Interviewer: Which residue of this site stands out?

Designer: An arginine on a strand of the target, a helix-turn-helix DNA-binding domain protein from Caudoviricetes. It lies in a positively charged patch beside a loop bearing a valine and a histidine. The structures and binding effects here, however plausible, are computed rather than measured.

Interviewer: The target sequence is: METTWTDDTPDNSTIGRTPAQIEALIDELKANPGKWAVYSEHVSRGAARQRVHSLKSSPSYADYPLIWRTKRTEPGNVHAPVQVLVCWAAE
The starting antibody Fv, numbered sequentially along each chain, is: VH: QVQLQQPGTDLVKPGASVKLSCKASGYFFTDNDMHWVKQRPGQGLEWIGNIDPAEDVINQNEKFKNKATLTVDKSSSTAYMHLSSLTSEDSAVYYCAILYSHVRYWGQGTTLTVSS VL: DIVMTQSQKFMSTSVGDRVSVTCKASQNVGSYLAWYQQKPGQSPKALIYSATNRASGVPDRFTGSGSGTDFTLTISDVQSEDLTEYFCEQSHSTPFTFGGGTKLEIK

A model of the two together, with the target as the first chain:
Amino acid sequence: METTWTDDTPDNSTIGRTPAQIEALIDELKANPGKWAVYSEHVSRGAARQRVHSLKSSPSYADYPLIWRTKRTEPGNVHAPVQVLVCWAAE
Amino acid sequence: QVQLQQPGTDLVKPGASVKLSCKASGYFFTDNDMHWVKQRPGQGLEWIGNIDPAEDVINQNEKFKNKATLTVDKSSSTAYMHLSSLTSEDSAVYYCAILYSHVRYWGQGTTLTVSS
Amino acid sequence: DIVMTQSQKFMSTSVGDRVSVTCKASQNVGSYLAWYQQKPGQSPKALIYSATNRASGVPDRFTGSGSGTDFTLTISDVQSEDLTEYFCEQSHSTPFTFGGGTKLEIK
């Protein structure tokens, strides 16, 4: 009998980044202060806000001068996905 | 326990303007669009428009484009609808509401009476 | 604008019956359909969202079905408190639009 496994639905966002991907993101953000990158995409603003909350306290990100925002991918469309955006604070 | 608090009544004269308020609590105010709906006896429900309080983006029913103006004050978690050039046709119950998926909550409504 | 039609304005029923309220959209609204109950002098109360999902705290006797253009709210084992008005709402595209309502009354 084969073991059955599955997620019912894939996450709308990237499921976690590897340490190498995190390092690459941090290097890119640090080299481009004040420029916004798309971190992830979510079905709702509430989901995106929850993700930002967890990211702000993550050991992988908490010690960097990062600013997090959310943005609806299609302004005015209540059904449009919401992005989590990140930038390195400008100096 | 989401709550949308509206004043119960307002009485105004024809030709005047009024600013209706909707104080939100029990959720993060910028998480949801705020919708406004008009209900007159025998006329059913009419969607006036919505506002995205995070980005200040408005969709408005063409029927109300010269009647209603939607704004928010994020610091007080309050949505506003300004109605101008009031006539007896504007006498109705006005609701604020959240109309998204499982998040569906209505204020108690403000009964606006436009009478001389 | 998407027109939402509830073809019966009134329906007569009895406590314990099963009744079905219909709603037809003039265009495909997918599953972006909600059902509301409204008692006199009160604000609307959500019963069903996304065409088939029961809102929190709504009794099991309320069931939503359909997709696209044809939608049904079914009330099994009708209770006396259910003898009030029901309407549908599409939230697929702006302007959002509502059905004209169906009043359930005692037979």
């Amino acid at each position: 009998m084969e073991t059955t496994w599955t997620d019912d639905t894939p996450d709308n966002s990237t499921i976690g980044r590897t340490p190498a991907q995190i390092e690459a993101l941090i290097d890119e953000l640090k080299a481009n202060p004040g420029k916004w990158a798309v971190y992830s995409e979510h079905v709702s603003r509430g989901a995106a806000r929850q993700r930002v909350h967890s990211l702000k306290s993550s050991p992988s990100y908490a010690d960097y001068p990062l600013i997090w925002r959310t943005k609806r991918t299609e302004p005015g469309n209540v059904h449009a996905p919401v992005q989590v955006l990140v930038c390195w604070a400008a100096e | 326990q989401v709550q949308l608090q509206q004043p119960g009544t307002d009485l105004v004269k024809p030709g005047a303007s009024v600013k209706l308020s909707c104080k939100a609590s029990g959720y993060f105010f910028t998480d949801n669009d705020m919708h406004w709906v008009k209900q007159r006896p025998g006329q059913g429900l009419e969607w006036i428009g919505n506002i995205d309080p995070a980005e200040d983006v408005i969709n408005q029913n063409e029927k109300f484009k010269n009647k209603a103006t939607l704004t928010v004050d994020k610091s007080s978690s309050t949505a506003y609808m300004h109605l101008s050039s009031l006539t007896s046709e504007d006498s109705a119950v006005y609701y604020c509401a959240i109309l998204y998926s499982h998040v569906r909550y209505w204020g108690q409504g403000t009964t606006l009476t436009v009478s001389s | 604008d998407i027109v939402m039609t509830q073809s019966q304005k009134f329906m007569s029923t009895s406590v314990g019956d099963r009744v079905s309220v219909t709603c037809k959209a003039s265009q495909n609204v997918g599953s972006y359909l909600a059902w509301y109950q409204q008692k006199p002098g009160q604000s609307p109360k959500a019963l069903i969202y996304s065409a088939t999902n029961r809102a929190s705290g709504v009794p099991d006797r309320f069931t939503g079905s359909g997709s696209g253009t044809d939608f049904t709210l079914t009330i099994s084992d009708v209770q006396s408190e259910d003898l009030t008005e029901y309407f549908c709402e599409q939230s697929h595209s702006t302007p959002f639009t509502f059905g004209g309502g169906t009043k359930l009354e005692i037979k």
How do they meet?

Designer: That arginine, target R72, forms salt bridges with heavy D33 and D52. Other heavy-chain acids pair with target R45 and R49 in a helix and K71 on a strand. Both chains touch the target loop running from P75 to H79.

Interviewer: What happens with heavy D31W/N50M/D52H?

Designer: It is predicted to bind far worse, with no reliable pose. Heavy D31 in CDR-H1 pairs with target R49, and D52 in CDR-H2 with R45 and R72, while heavy N50 only grazes target V78. Losing negative charge opposite arginines is a likely cause, though the mutations cannot be separated.

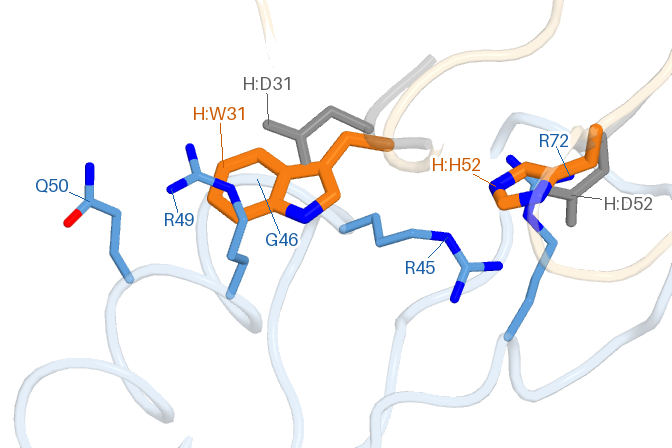
Heavy D31W and D52H are laid onto the earlier pose near target R45, R49 and R72, with old side chains gray, new ones orange and target residues blue. Only one of the repeated predictions is pictured each time, with dashes for its possible hydrogen bonds; the text follows the consensus of the predictions, so the two can differ.

Interviewer: And heavy S101K, in CDR-H3?

Designer: Predicted binding is much worse. The serine has no stable target contact, and the lysine variant has no dependable pose. Added positive charge might be unwelcome near a basic target in this version of the loop, but the contacts offer no explanation.

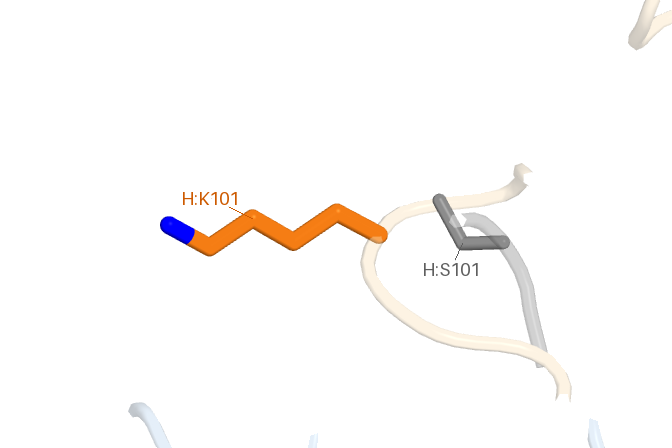
Heavy S101K is shown, with no target residue close enough to draw.

Interviewer: What about light Y32S?

Designer: This variant is also predicted to bind far worse. The CDR-L1 tyrosine rests against target H79, and with serine no convincing pose emerges. A small hydroxyl side chain probably cannot replace the broad surface that a ring offers histidine.

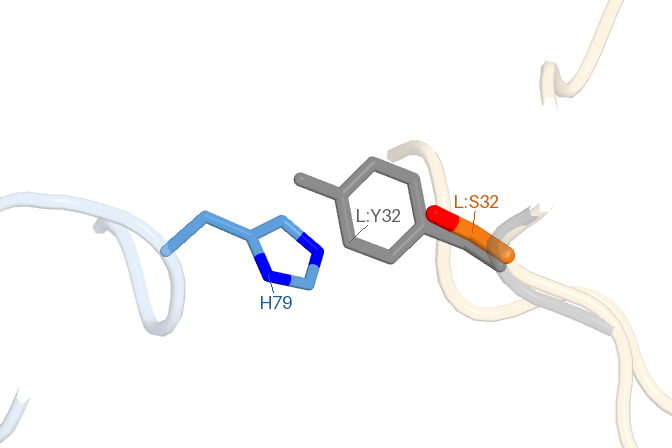
Light Y32S is laid onto the earlier pose beside target H79.

Interviewer: How does heavy F28D fare?

Designer: Far worse, by prediction. The CDR-H1 phenylalanine lies against target R49, whereas the aspartate variant has no trustworthy pose. An acid might seem a natural partner, but heavy D31 already supplies one. Position 28 appears to contribute packing surface instead.

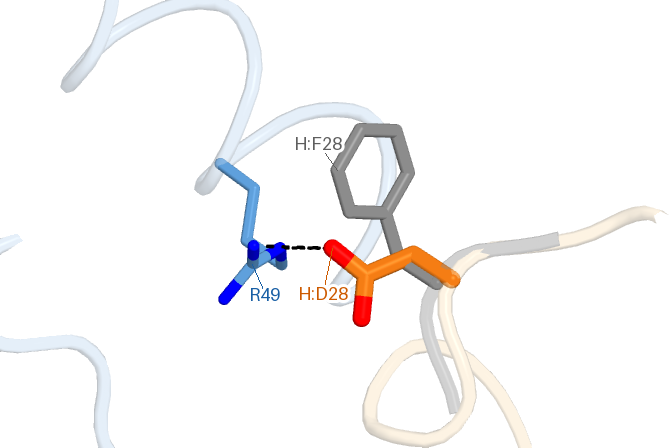
Heavy F28D is shown beside target R49.

Interviewer: What of heavy D52Y/V57I with light F96M?

Designer: The combination is predicted to bind much worse, and its placement is uncertain. Tyrosine removes the charge facing target R45 and R72. Heavy V57 normally touches target P75, and light F96 brushes V78. I suspect the lost charge, although either conservative mutation could contribute.

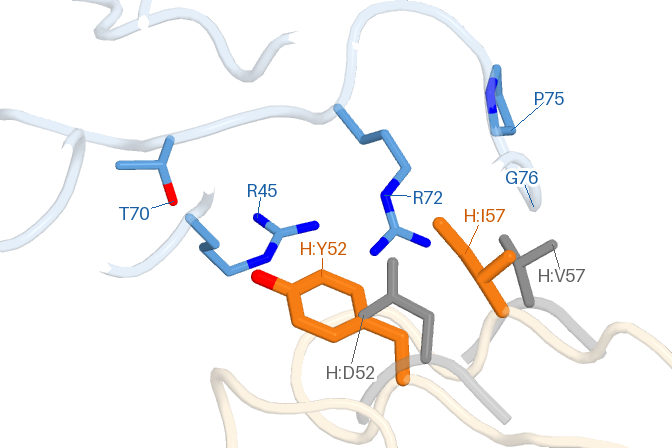
Heavy D52Y and V57I are laid onto the earlier pose near target R45, R72 and P75.

Interviewer: And heavy Y100S/S101K/H102G?

Designer: This one is predicted to bind better and becomes the incumbent. Heavy Y100 only skims target V43, S44 and V78, and none of the new CDR-H3 residues holds a steady contact. Heavy D33 also stops packing against V78, so the contacts don't explain the gain. Smaller neighbors may let the loop accommodate the lysine that fares badly alone, but no single mutation can take credit.

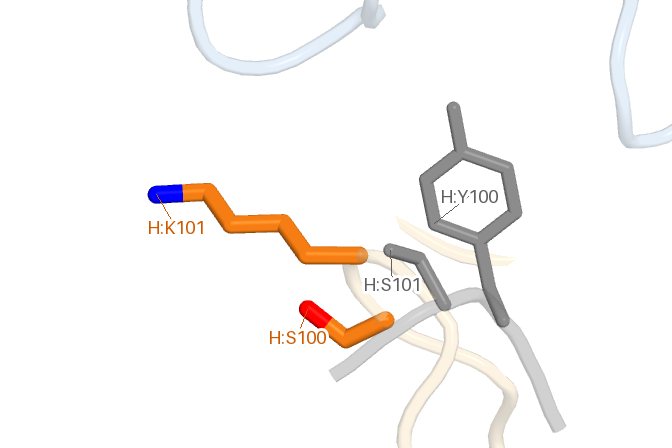
Heavy Y100S and S101K are shown with the old binder laid onto the new pose and no target residue close enough to draw.

Interviewer: What does heavy D31R/V57I/N59H do?

Designer: It is predicted to bind far worse than the incumbent, with no credible pose. Heavy D31 touches target G46 and pairs with R49, so arginine would put like charges together. Heavy N59 hydrogen-bonds to the backbone of target G76, which histidine may not manage, and V57 now only grazes P75 and G76. The blame could be shared.

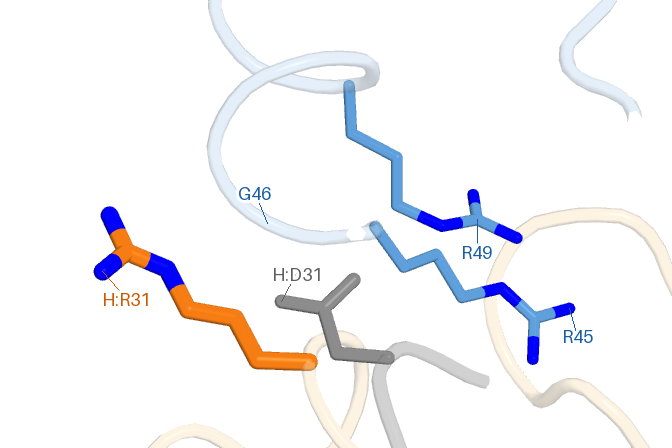
Heavy D31R is shown near target R45, G46 and R49.

Interviewer: What about heavy H35F?

Designer: The prediction is better binding, and the mutation is carried forward. The CDR-H1 histidine scarcely reaches target V78, while phenylalanine packs against it. A nonpolar ring probably suits valine's methyl groups better. Heavy D33 regains its packing on V78 and light S91 adds a hydrogen bond to target H79, although light F96 loses its packing against V78.

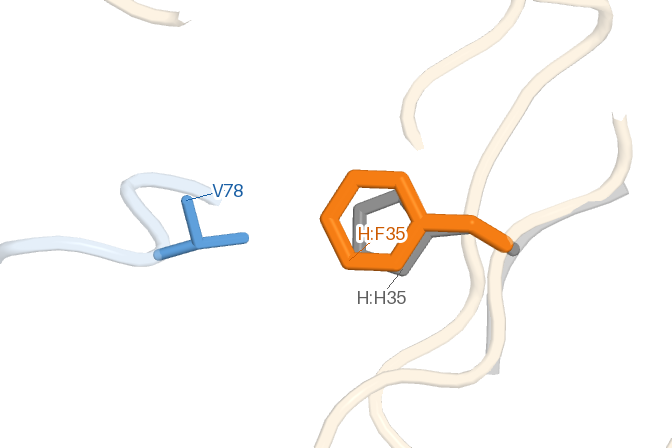
Heavy H35F is shown beside target V78.

Interviewer: And heavy D52Q alone?

Designer: It is predicted to bind much worse. The aspartate's salt bridges to target R45 and R72 give way to no reliable pose at all. Glutamine can hydrogen-bond but is neutral and longer, so polarity alone seems insufficient.

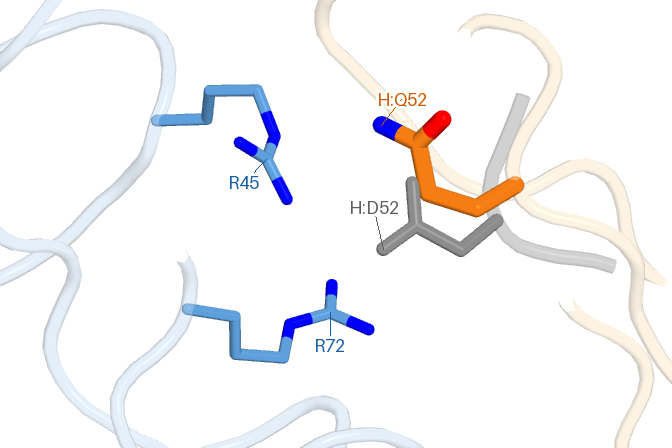
Heavy D52Q is laid onto the earlier pose near target R45 and R72.

Interviewer: How about heavy D52S/A54I with light Y32R?

Designer: Again the predicted binding is far worse, and the pose is unresolved. Serine is small but lacks the aspartate's charge. Isoleucine may crowd target R45, where heavy A54 sits, and arginine replaces the light-chain ring against target H79. Any of these could matter.

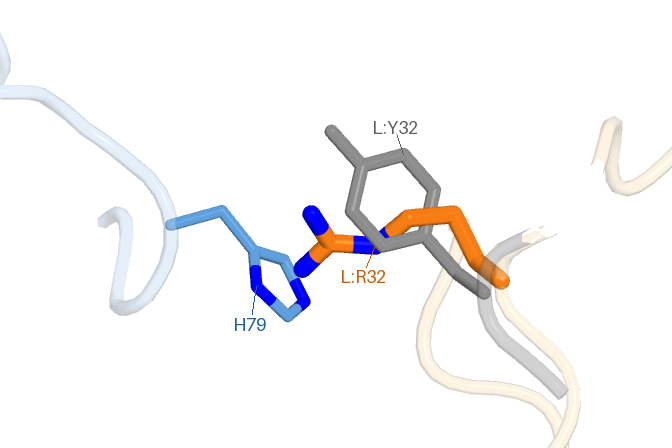
Light Y32R is laid onto the earlier pose beside target H79.

Interviewer: What happens with heavy D52F?

Designer: That variant is predicted to bind far worse, with no dependable placement. Aromatic rings can stack on arginines, but here a ring evidently cannot substitute for a compact acid bridging target R45 and R72.

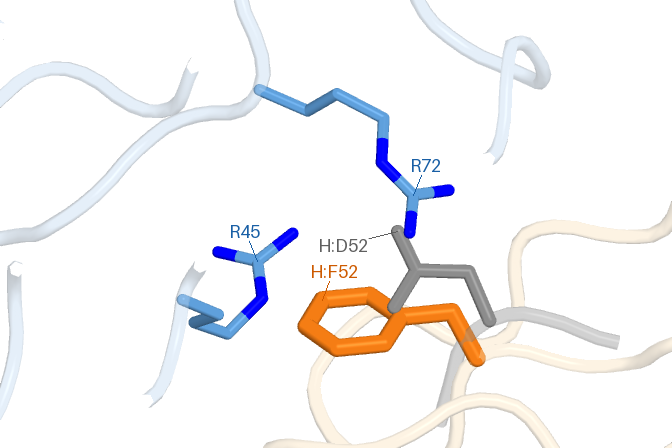
Heavy D52F is laid onto the earlier pose near target R45 and R72.

Interviewer: And heavy F28W/D52L with light S91L?

Designer: Much worse binding is predicted, without a convincing pose. Tryptophan enlarges the ring against target R49, and leucine at light 91 removes a hydroxyl where CDR-L3 hydrogen-bonds to target H79. Since heavy D52 is lost too, this says little about either.

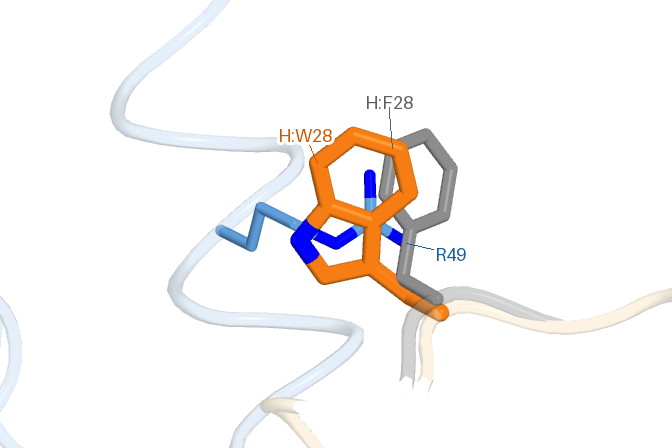
Heavy F28W is laid onto the earlier pose beside target R49.

Interviewer: What about heavy F28V/T30P/L99I?

Designer: It is predicted to bind far worse, though a pose survives. Valine still packs against target R49, and proline grazes R45 as threonine does. Heavy 99 loses its faint contact with target V78 and H79, and heavy E55 stops packing against K71. Such modest shifts hardly explain the drop. The missing ring or a proline-stiffened CDR-H1 might contribute.

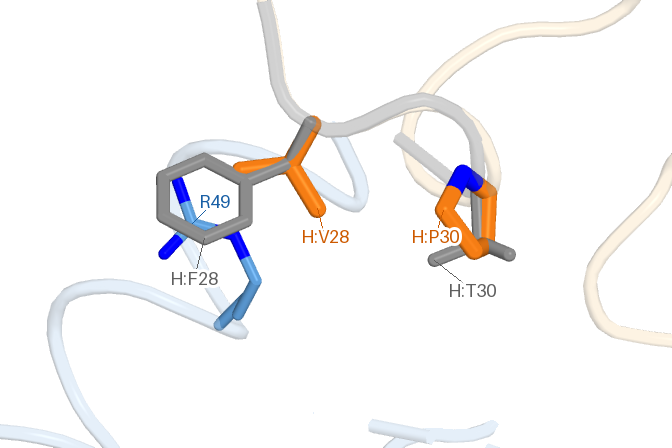
Heavy F28V and T30P are shown near target R49, with the old binder laid onto the new pose.

Interviewer: And heavy F29I/F35H with light T52S?

Designer: The variant is predicted to bind worse. Heavy 29 and light 52 have no steady target contact before or after, while the restored histidine only brushes target V78. Light F96 regains its packing there, but heavy D33 loses its own. Heavy N59's packing against target G76 and light S91's added hydrogen bond also go. This largely reverses the effects of H35F, though the other mutations may play a part.

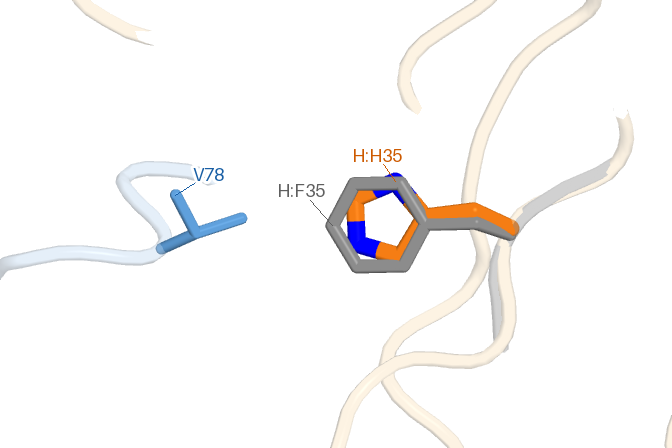
Heavy F35H is shown beside target V78.

Interviewer: What does light T52S do by itself?

Designer: Predicted binding is about the same, so the incumbent stays. Neither side chain at this CDR-L2 position steadily touches the target, which suggests that the previous decline comes from the heavy-chain mutations.

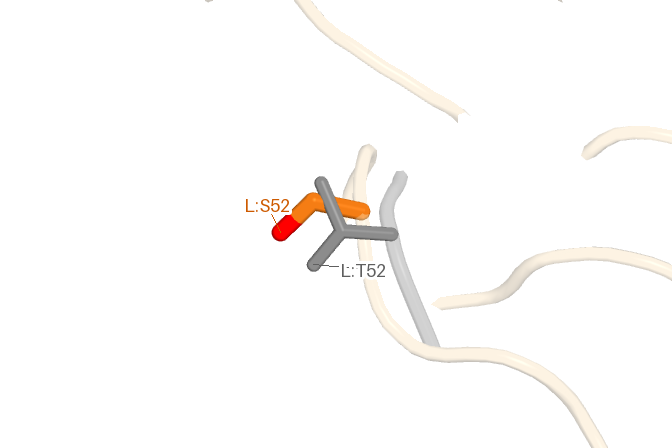
Light T52S is shown, with no target residue close enough to draw.

Interviewer: Which design is best overall?

Designer: The one carrying heavy H35F/Y100S/S101K/H102G. It is predicted to bind far better than the start, with moderate confidence in its interface.
Its sequence is: VH: QVQLQQPGTDLVKPGASVKLSCKASGYFFTDNDMFWVKQRPGQGLEWIGNIDPAEDVINQNEKFKNKATLTVDKSSSTAYMHLSSLTSEDSAVYYCAILSKGVRYWGQGTTLTVSS VL: DIVMTQSQKFMSTSVGDRVSVTCKASQNVGSYLAWYQQKPGQSPKALIYSATNRASGVPDRFTGSGSGTDFTLTISDVQSEDLTEYFCEQSHSTPFTFGGGTKLEIK

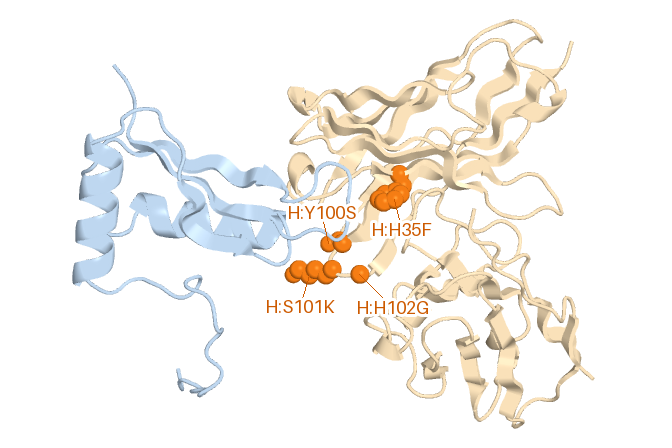
The whole final complex is shown with the target pale blue, the binder pale orange and the side chains that differ from the start as orange spheres.

Interviewer: So what does this target want from a binder?

Designer: The predictions favor acids facing its basic patch: heavy D52 between target R45 and R72, supported by heavy D31, D33 and E55, whose roles are not tested individually. They favor aromatic rings at heavy 28 against target R49, heavy 35 against V78 and light 32 against H79. Heavy N59 and light S91 supply hydrogen bonds to the target loop, and CDR-H3 does better with serine, lysine and glycine together at heavy 100 to 102. The predictions argue against neutralizing heavy D52, trading those rings for small polar side chains, or introducing heavy S101K alone.